# Side-chain replacements in a minibinder against Mesoplasma citrate lyase acyl carrier protein

Target, citrate lyase acyl carrier protein from Mesoplasma: MKITKKAMAGSVESGDILVTLEPSTTDKLDIVLTSTFDKQYHKNILDVAEQQLAALNITSGKVILNDQGALPGAIRARIITAVDRMGDAQ

Starting binder, 69 residues: MTLEELLKEIEENLEKVKDKPEFEIYEMEFNTVLKLYEDLDDDEEDERETEIFMKVLLEELEEFIEKNQ

Co-folded model of the target and the binder:
């Protein structure tokens, strides 16, 4: 499935992550992470996000993550919510 | 399933992993979900966000329990 609409979920509050989905002209899935934490922690966040996007069959588009210390469950939940908001019933 | 039923299921599964080192992470996620539930207003979108988070946590717990039996 491709990201076809802009959608957002979550927040930039402490302990949360803001997930933004944007359409892209490429056939690639581009994940962009902004976090105030160590670069080694960035890989953990990206791994969780990639796994969840793969589980939802997201294959292309831009996913922008703005993390403020989200736990793995929060990362997954916000990604699922953003994808759900993208898939309107029309 | 209602949100109250989801919370009950999460609590039951969380008790099953209380002796595992991973318990602390699941407990922290549960406390996050519980606060979202307590702060809910009548907005359908807030309820759906909370429901999704509860389902994610429940699935993670069920999967962990299954793999560690």

The site comprised a helical stretch of the target from Pro72 to Arg85, with neighboring Leu71, Ala9 and Gly10. From the starting binder's second helix, Met28 and Glu29 lay against target Leu71, and Glu29 hydrogen-bonded to the Gly73 backbone. From its third helix, Ile52, Phe53 and Val56 covered a patch including target Gly73, Ala74, Ala77, Ile80 and Thr81. Salt bridges joined binder Glu45 and Glu49 to target Arg85, Arg48 to Asp84, and Glu60 to Arg76.

None of these binders was made or assayed, and all structures and binding effects are predictions. Each design was built from and compared with the baseline, the best design up to that point. All replacements were in the binder.

## Phe53Leu

Phe53Leu gave a much poorer predicted binder. Phenylalanine had covered target Gly73, Ala74 and Ala77, whereas leucine yielded no reliable binding arrangement. Such small residues leave a shallow surface, which may suit a flat ring better than a branched chain.

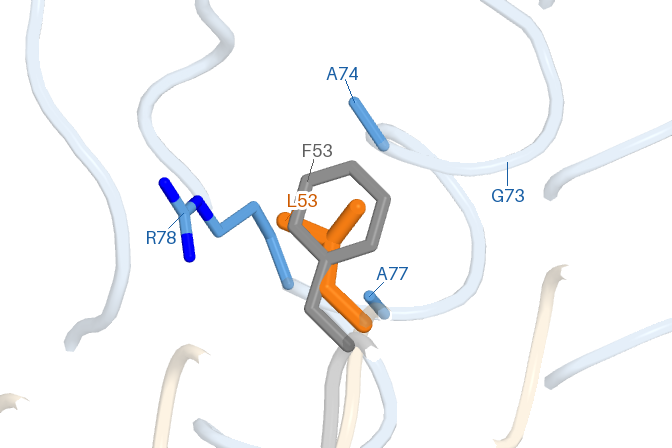
Phe53Leu near target Gly73, Ala74, Ala77 and Arg78, with the old side chain in gray, the new one in orange and target residues in blue. Here and below, any dashes link polar atoms that lie close in one sampled model; the text goes by what most predictions agree on, which may be fewer bonds.

## Glu60Met

With Glu60Met, the design was a better predicted binder and became the baseline. A salt bridge to target Arg76 gave way to packing against Pro72, Gly73 and Arg76. Binder Glu29 also gained contact with Gly73 and a hydrogen bond to the Ala74 backbone. Methionine's flexible, nonpolar chain probably offered more here than an exposed ion pair.

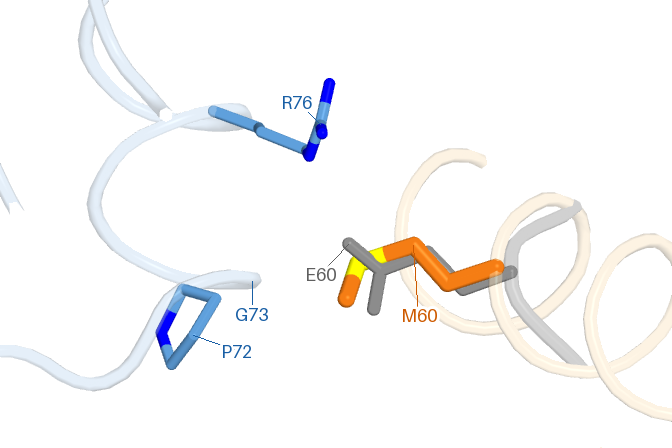
Glu60Met beside target Pro72, Gly73 and Arg76.

## Ile52His

Ile52His made a far poorer predicted binder. Isoleucine had rested on target Ala77, Ile80 and Thr81. The binder now sat differently, with histidine against Phe37 and Gly69 and hydrogen-bonded to the Gly69 backbone. A polar ring apparently could not substitute on the original, largely nonpolar patch.

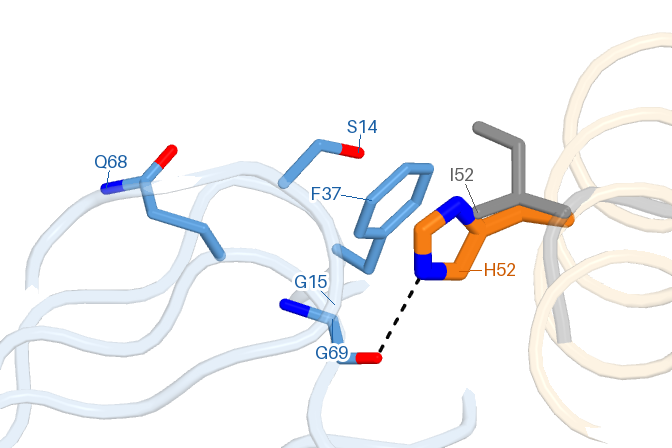
Ile52His, with the old binder overlaid on the new pose, near target Ser14, Gly15, Phe37, Gln68 and Gly69.

## Ile52Tyr

The Ile52Tyr design was a much poorer predicted binder, and no dependable pose emerged. Together with the histidine result, this suggested that the space over target Ala77, Ile80 and Thr81 accommodated an aliphatic chain better than a ring with a polar group.

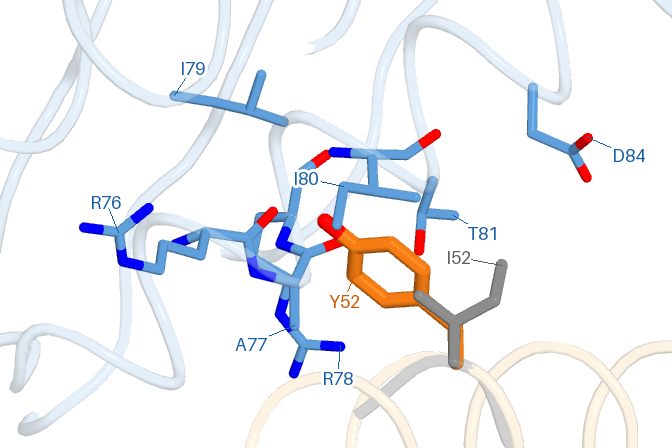
Ile52Tyr overlaid on the earlier pose, near target Arg76 through Thr81 and Asp84.

## Phe53His

Phe53His produced a better predicted binder and was carried forward with Met60. Histidine stayed on target Ala74 and Ala77 but no longer reached Gly73, and binder Glu29 lost its recently gained contacts. These losses did not explain the improvement. Unlike leucine, histidine kept a flat ring, and its polarity may have suited nearby target Arg78.

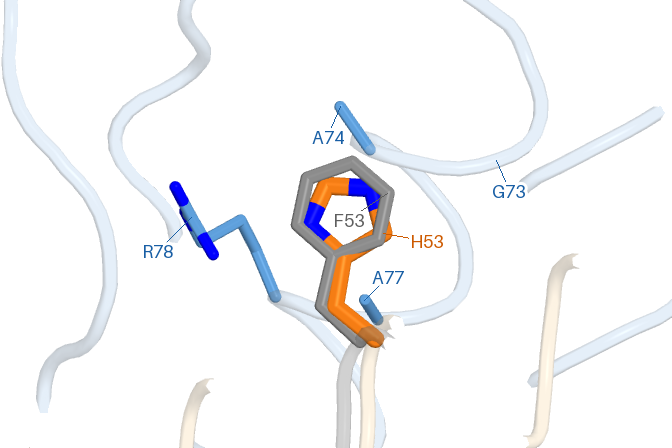
Phe53His beside target Gly73, Ala74, Ala77 and Arg78.

## Glu29Asp, Glu49Ile and Ile52Val

Combining Glu29Asp, Glu49Ile and Ile52Val resulted in a far poorer predicted binder, which adopted another pose. Asp29 held target Leu71 and Gly73 and added a hydrogen bond to the Ala74 backbone. However, Ile49 lacked the salt bridge to Arg85 and only grazed Ser14, while Val52 moved to Ser14 and Gly15. The third helix had lost two anchors, although no single replacement could be blamed.

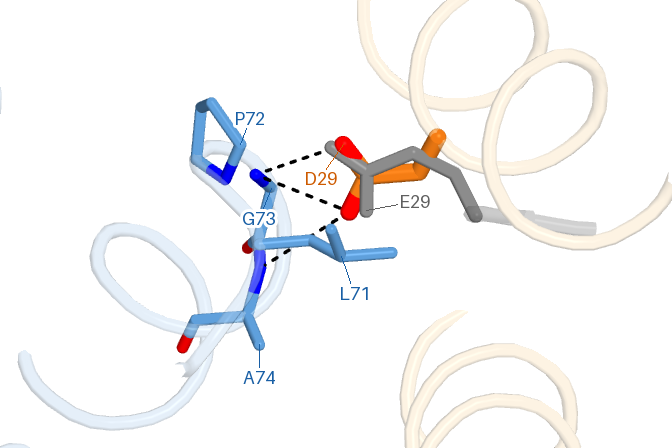
Glu29Asp near target Leu71, Pro72, Gly73 and Ala74.

## Asn13Arg

Asn13Arg left the design an essentially equivalent predicted binder, and the baseline stood. Neither side chain at this first-helix position made lasting contact with the target.

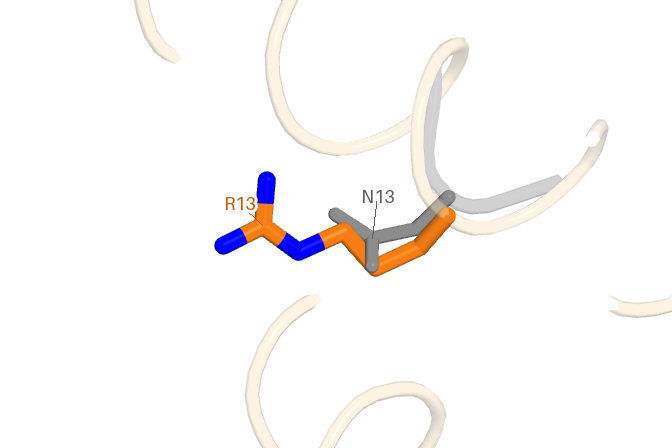
Asn13Arg, with no target residue close enough to be drawn.

## Glu29Asp, Leu36Met and His53Phe

A much poorer predicted binder resulted from Glu29Asp, Leu36Met and His53Phe. Asp29 remained on target Leu71 but lost the hydrogen bond to Gly73, and Met36, like leucine, merely brushed Arg78. Phe53 regained Gly73, while binder Ile52 exchanged Ala77 for Asp84. Undoing the favorable histidine replacement plausibly contributed, but the effects were not separated.

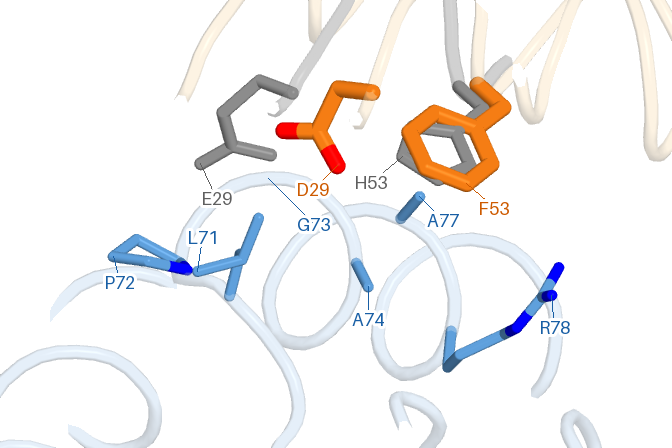
His53Phe and Glu29Asp near target Leu71 through Ala74, Ala77 and Arg78.

## Glu45Asp

The Glu45Asp design was a comparable predicted binder and was not adopted. The shorter acid kept the salt bridge to target Arg85 without packing against it, and binder Met60 lost contact with Arg76. Side-chain length seemed to matter little at this edge of the site.

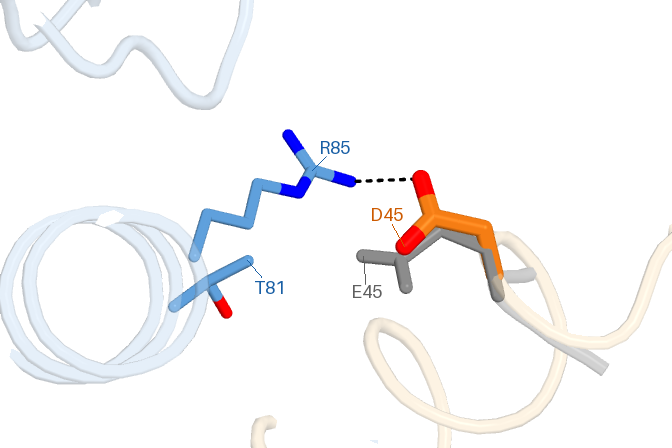
Glu45Asp beside target Thr81 and Arg85.

## Val56Ser

Val56Ser yielded a far poorer predicted binder. Valine had fitted against target Gly73, Arg76 and Ala77, but the serine design could not be placed with confidence. A smaller, polar side chain probably left this central space underfilled.

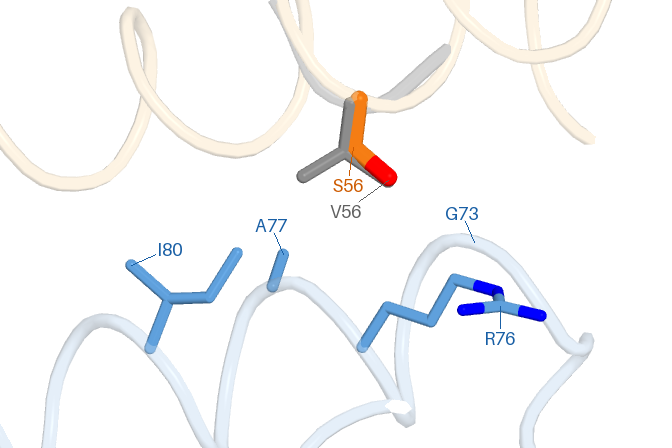
Val56Ser overlaid on the earlier pose, near target Gly73, Arg76, Ala77 and Ile80.

## His53Phe, Glu59Gln and Met60Glu

Together, His53Phe, Glu59Gln and Met60Glu gave a much poorer predicted binder. Phe53 again covered target Gly73, Ala74 and Ala77, and Glu60 traded methionine's packing for the original Arg76 salt bridge. Position 59 had no stable contact before or after. The loss was consistent with reversing both earlier gains.

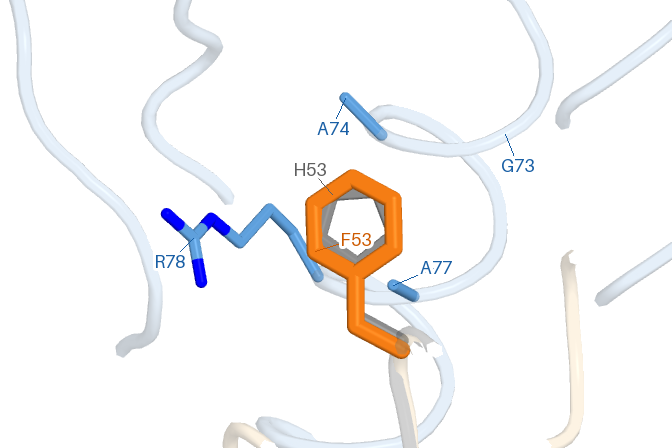
His53Phe near target Gly73, Ala74, Ala77 and Arg78.

## Glu49Trp

With Glu49Trp, the design was a far poorer predicted binder. Tryptophan lay against target Arg78 and Thr81, but the salt bridge to Arg85 disappeared. Bulky packing apparently could not make up for a negative charge between two arginines.

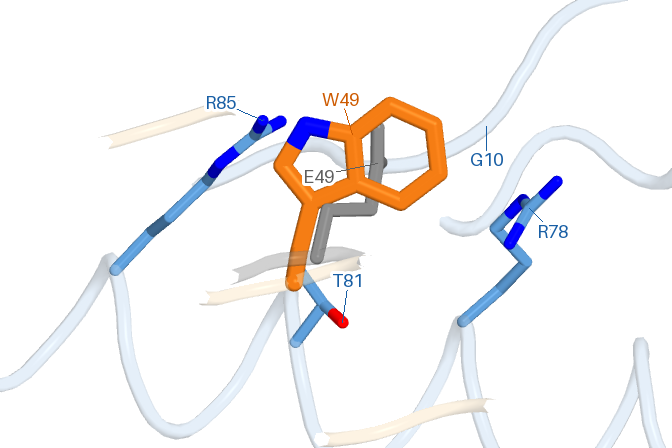
Glu49Trp among target Gly10, Arg78, Thr81 and Arg85.

## Glu29Asp, Leu36Met and Val56Arg

The design carrying Glu29Asp, Leu36Met and Val56Arg was a poorer predicted binder with an altered pose. Arg56 left valine's site, forming salt bridges with target Glu13 and Asp16, a hydrogen bond to the Ser14 backbone and contact with Gly15, while approaching the like-charged Arg78. Asp29 added contacts with Gly73 and Ala74, and Met36 lost leucine's marginal one with Arg78. Arginine may have been too large for the original site, though it was not tried alone.

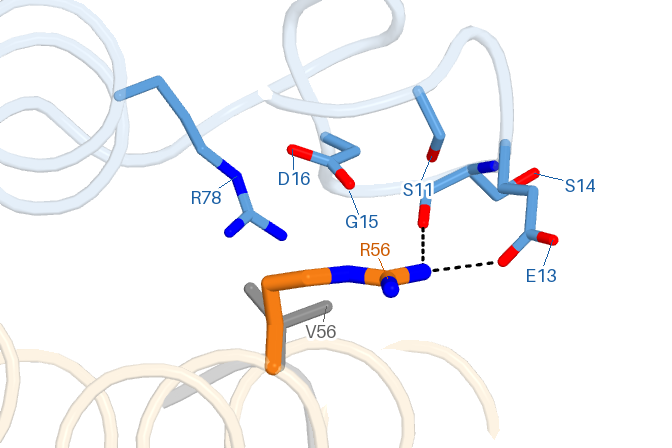
Val56Arg, with the old binder overlaid on the new pose, near target Ser11, Glu13 through Asp16, and Arg78.

## Glu29Asp, Leu36Met and Glu44Pro

Glu29Asp, Leu36Met and Glu44Pro made a much poorer predicted binder. Asp29 preserved glutamate's contacts with target Leu71 and Gly73, and neither Met36 nor Pro44 engaged the target steadily, so the contacts offered little explanation. Proline may have disturbed the start of the third helix, but the other two replacements had also appeared only in poorer designs.

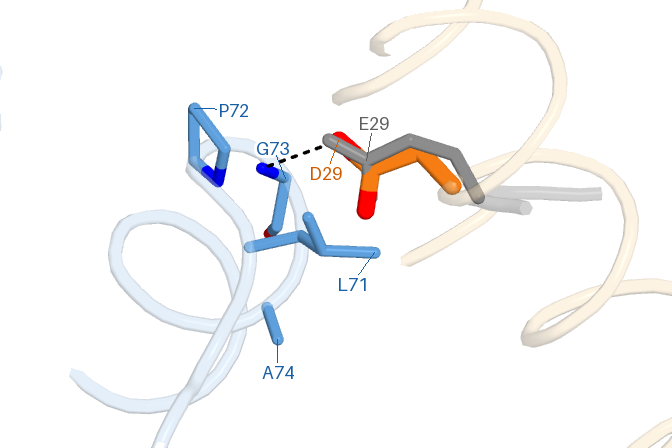
Glu29Asp beside target Leu71, Pro72, Gly73 and Ala74.

## Asn13Arg, Asp42Gly and Glu45Asp

A better predicted binder came from Asn13Arg, Asp42Gly and Glu45Asp, and all three entered the baseline. Positions 13 and 42 remained without stable target contact, and Asp45 gave up the salt bridge, only skimming target Arg85. Binder His53, however, gained a hydrogen bond to Arg78. Asn13Arg and Glu45Asp had each been neutral alone. Loop flexibility from Gly42 may have let the third helix settle differently, but the gain could be assigned only to the combination.

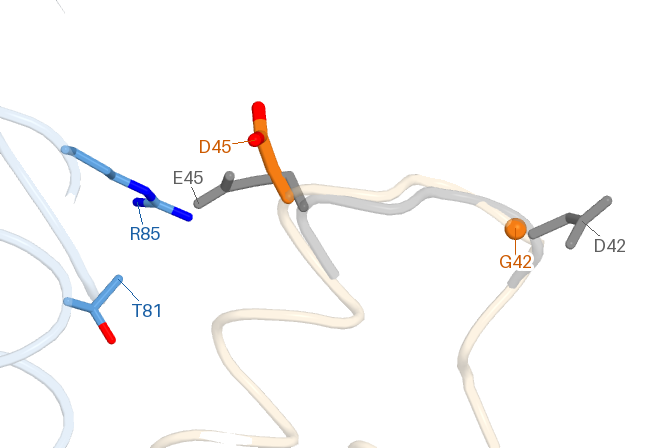
Glu45Asp and Asp42Gly, shown with target Thr81 and Arg85.

## Glu29Met

Glu29Met gave a poorer predicted binder. Methionine stayed against target Leu71 but lost the hydrogen bond to the Gly73 backbone. Binder Ile25 gained Pro72, whereas Ile52 lost Thr81, Met60 lost Gly73, and His53 lost its bond to Arg78. A carboxylate can accept hydrogen bonds from exposed amides at the start of a helix, and here it probably helped to position the whole interface.

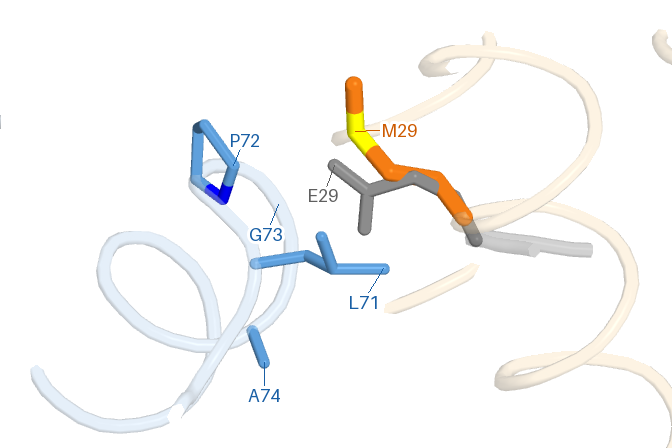
Glu29Met near target Leu71, Pro72, Gly73 and Ala74.

## Val56Thr

The Val56Thr design was a poorer predicted binder. Threonine retained target Arg76 but not Gly73 or Ala77, and binder His53 no longer bonded to Arg78. Because threonine resembles valine in shape, its hydroxyl was the likely cause. The milder loss than with serine suggested that both bulk and nonpolar character mattered.

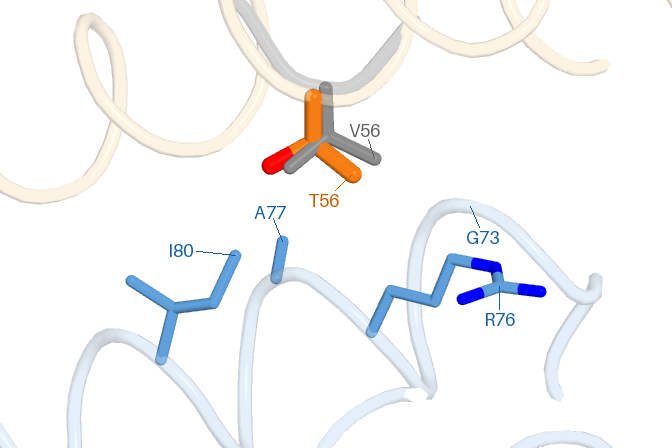
Val56Thr beside target Gly73, Arg76, Ala77 and Ile80.

## What the target favors

The best design carried Asn13Arg, Asp42Gly, Glu45Asp, Phe53His and Glu60Met. It was a far better predicted binder than the starting design, with a confidently modelled interface.

Final binder: MTLEELLKEIEERLEKVKDKPEFEIYEMEFNTVLKLYEDLDGDEDDERETEIHMKVLLEMLEEFIEKNQ

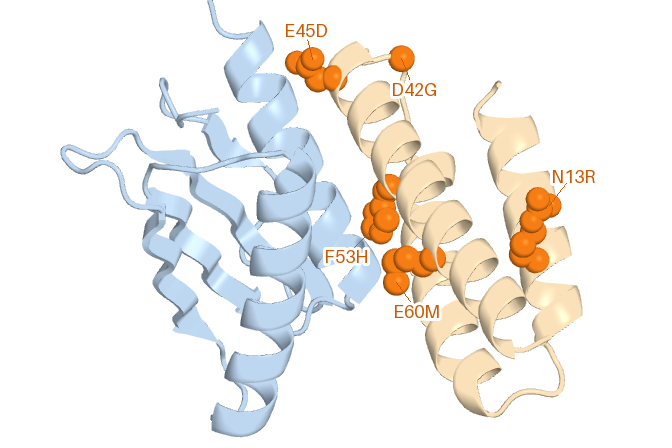
The final complex, with the target in pale blue, the binder in pale orange and side chains differing from the start as orange spheres.

The predictions favored a nonpolar ridge along the binder's third helix: Ile52 on target Ala77, Ile80 and Thr81, Val56 on Gly73, Arg76 and Ala77, and Met60 on Pro72, Gly73 and Arg76. Position 53 preferred a flat ring over Ala74 and Ala77, best supplied by histidine, which could also hydrogen-bond to Arg78.

Around this core, the predictions favored binder Glu29 at the target's Gly73 backbone and Glu49 paired with Arg85. Binder Met28 on Leu71 and Arg48 paired with Asp84 persisted but were never varied, while the salt bridge from position 45 appeared dispensable. The changes to avoid, on these predictions, were polar rings at 52, leucine at 53, polar side chains at 56, and nonpolar substitutes for the glutamates at 29 and 49.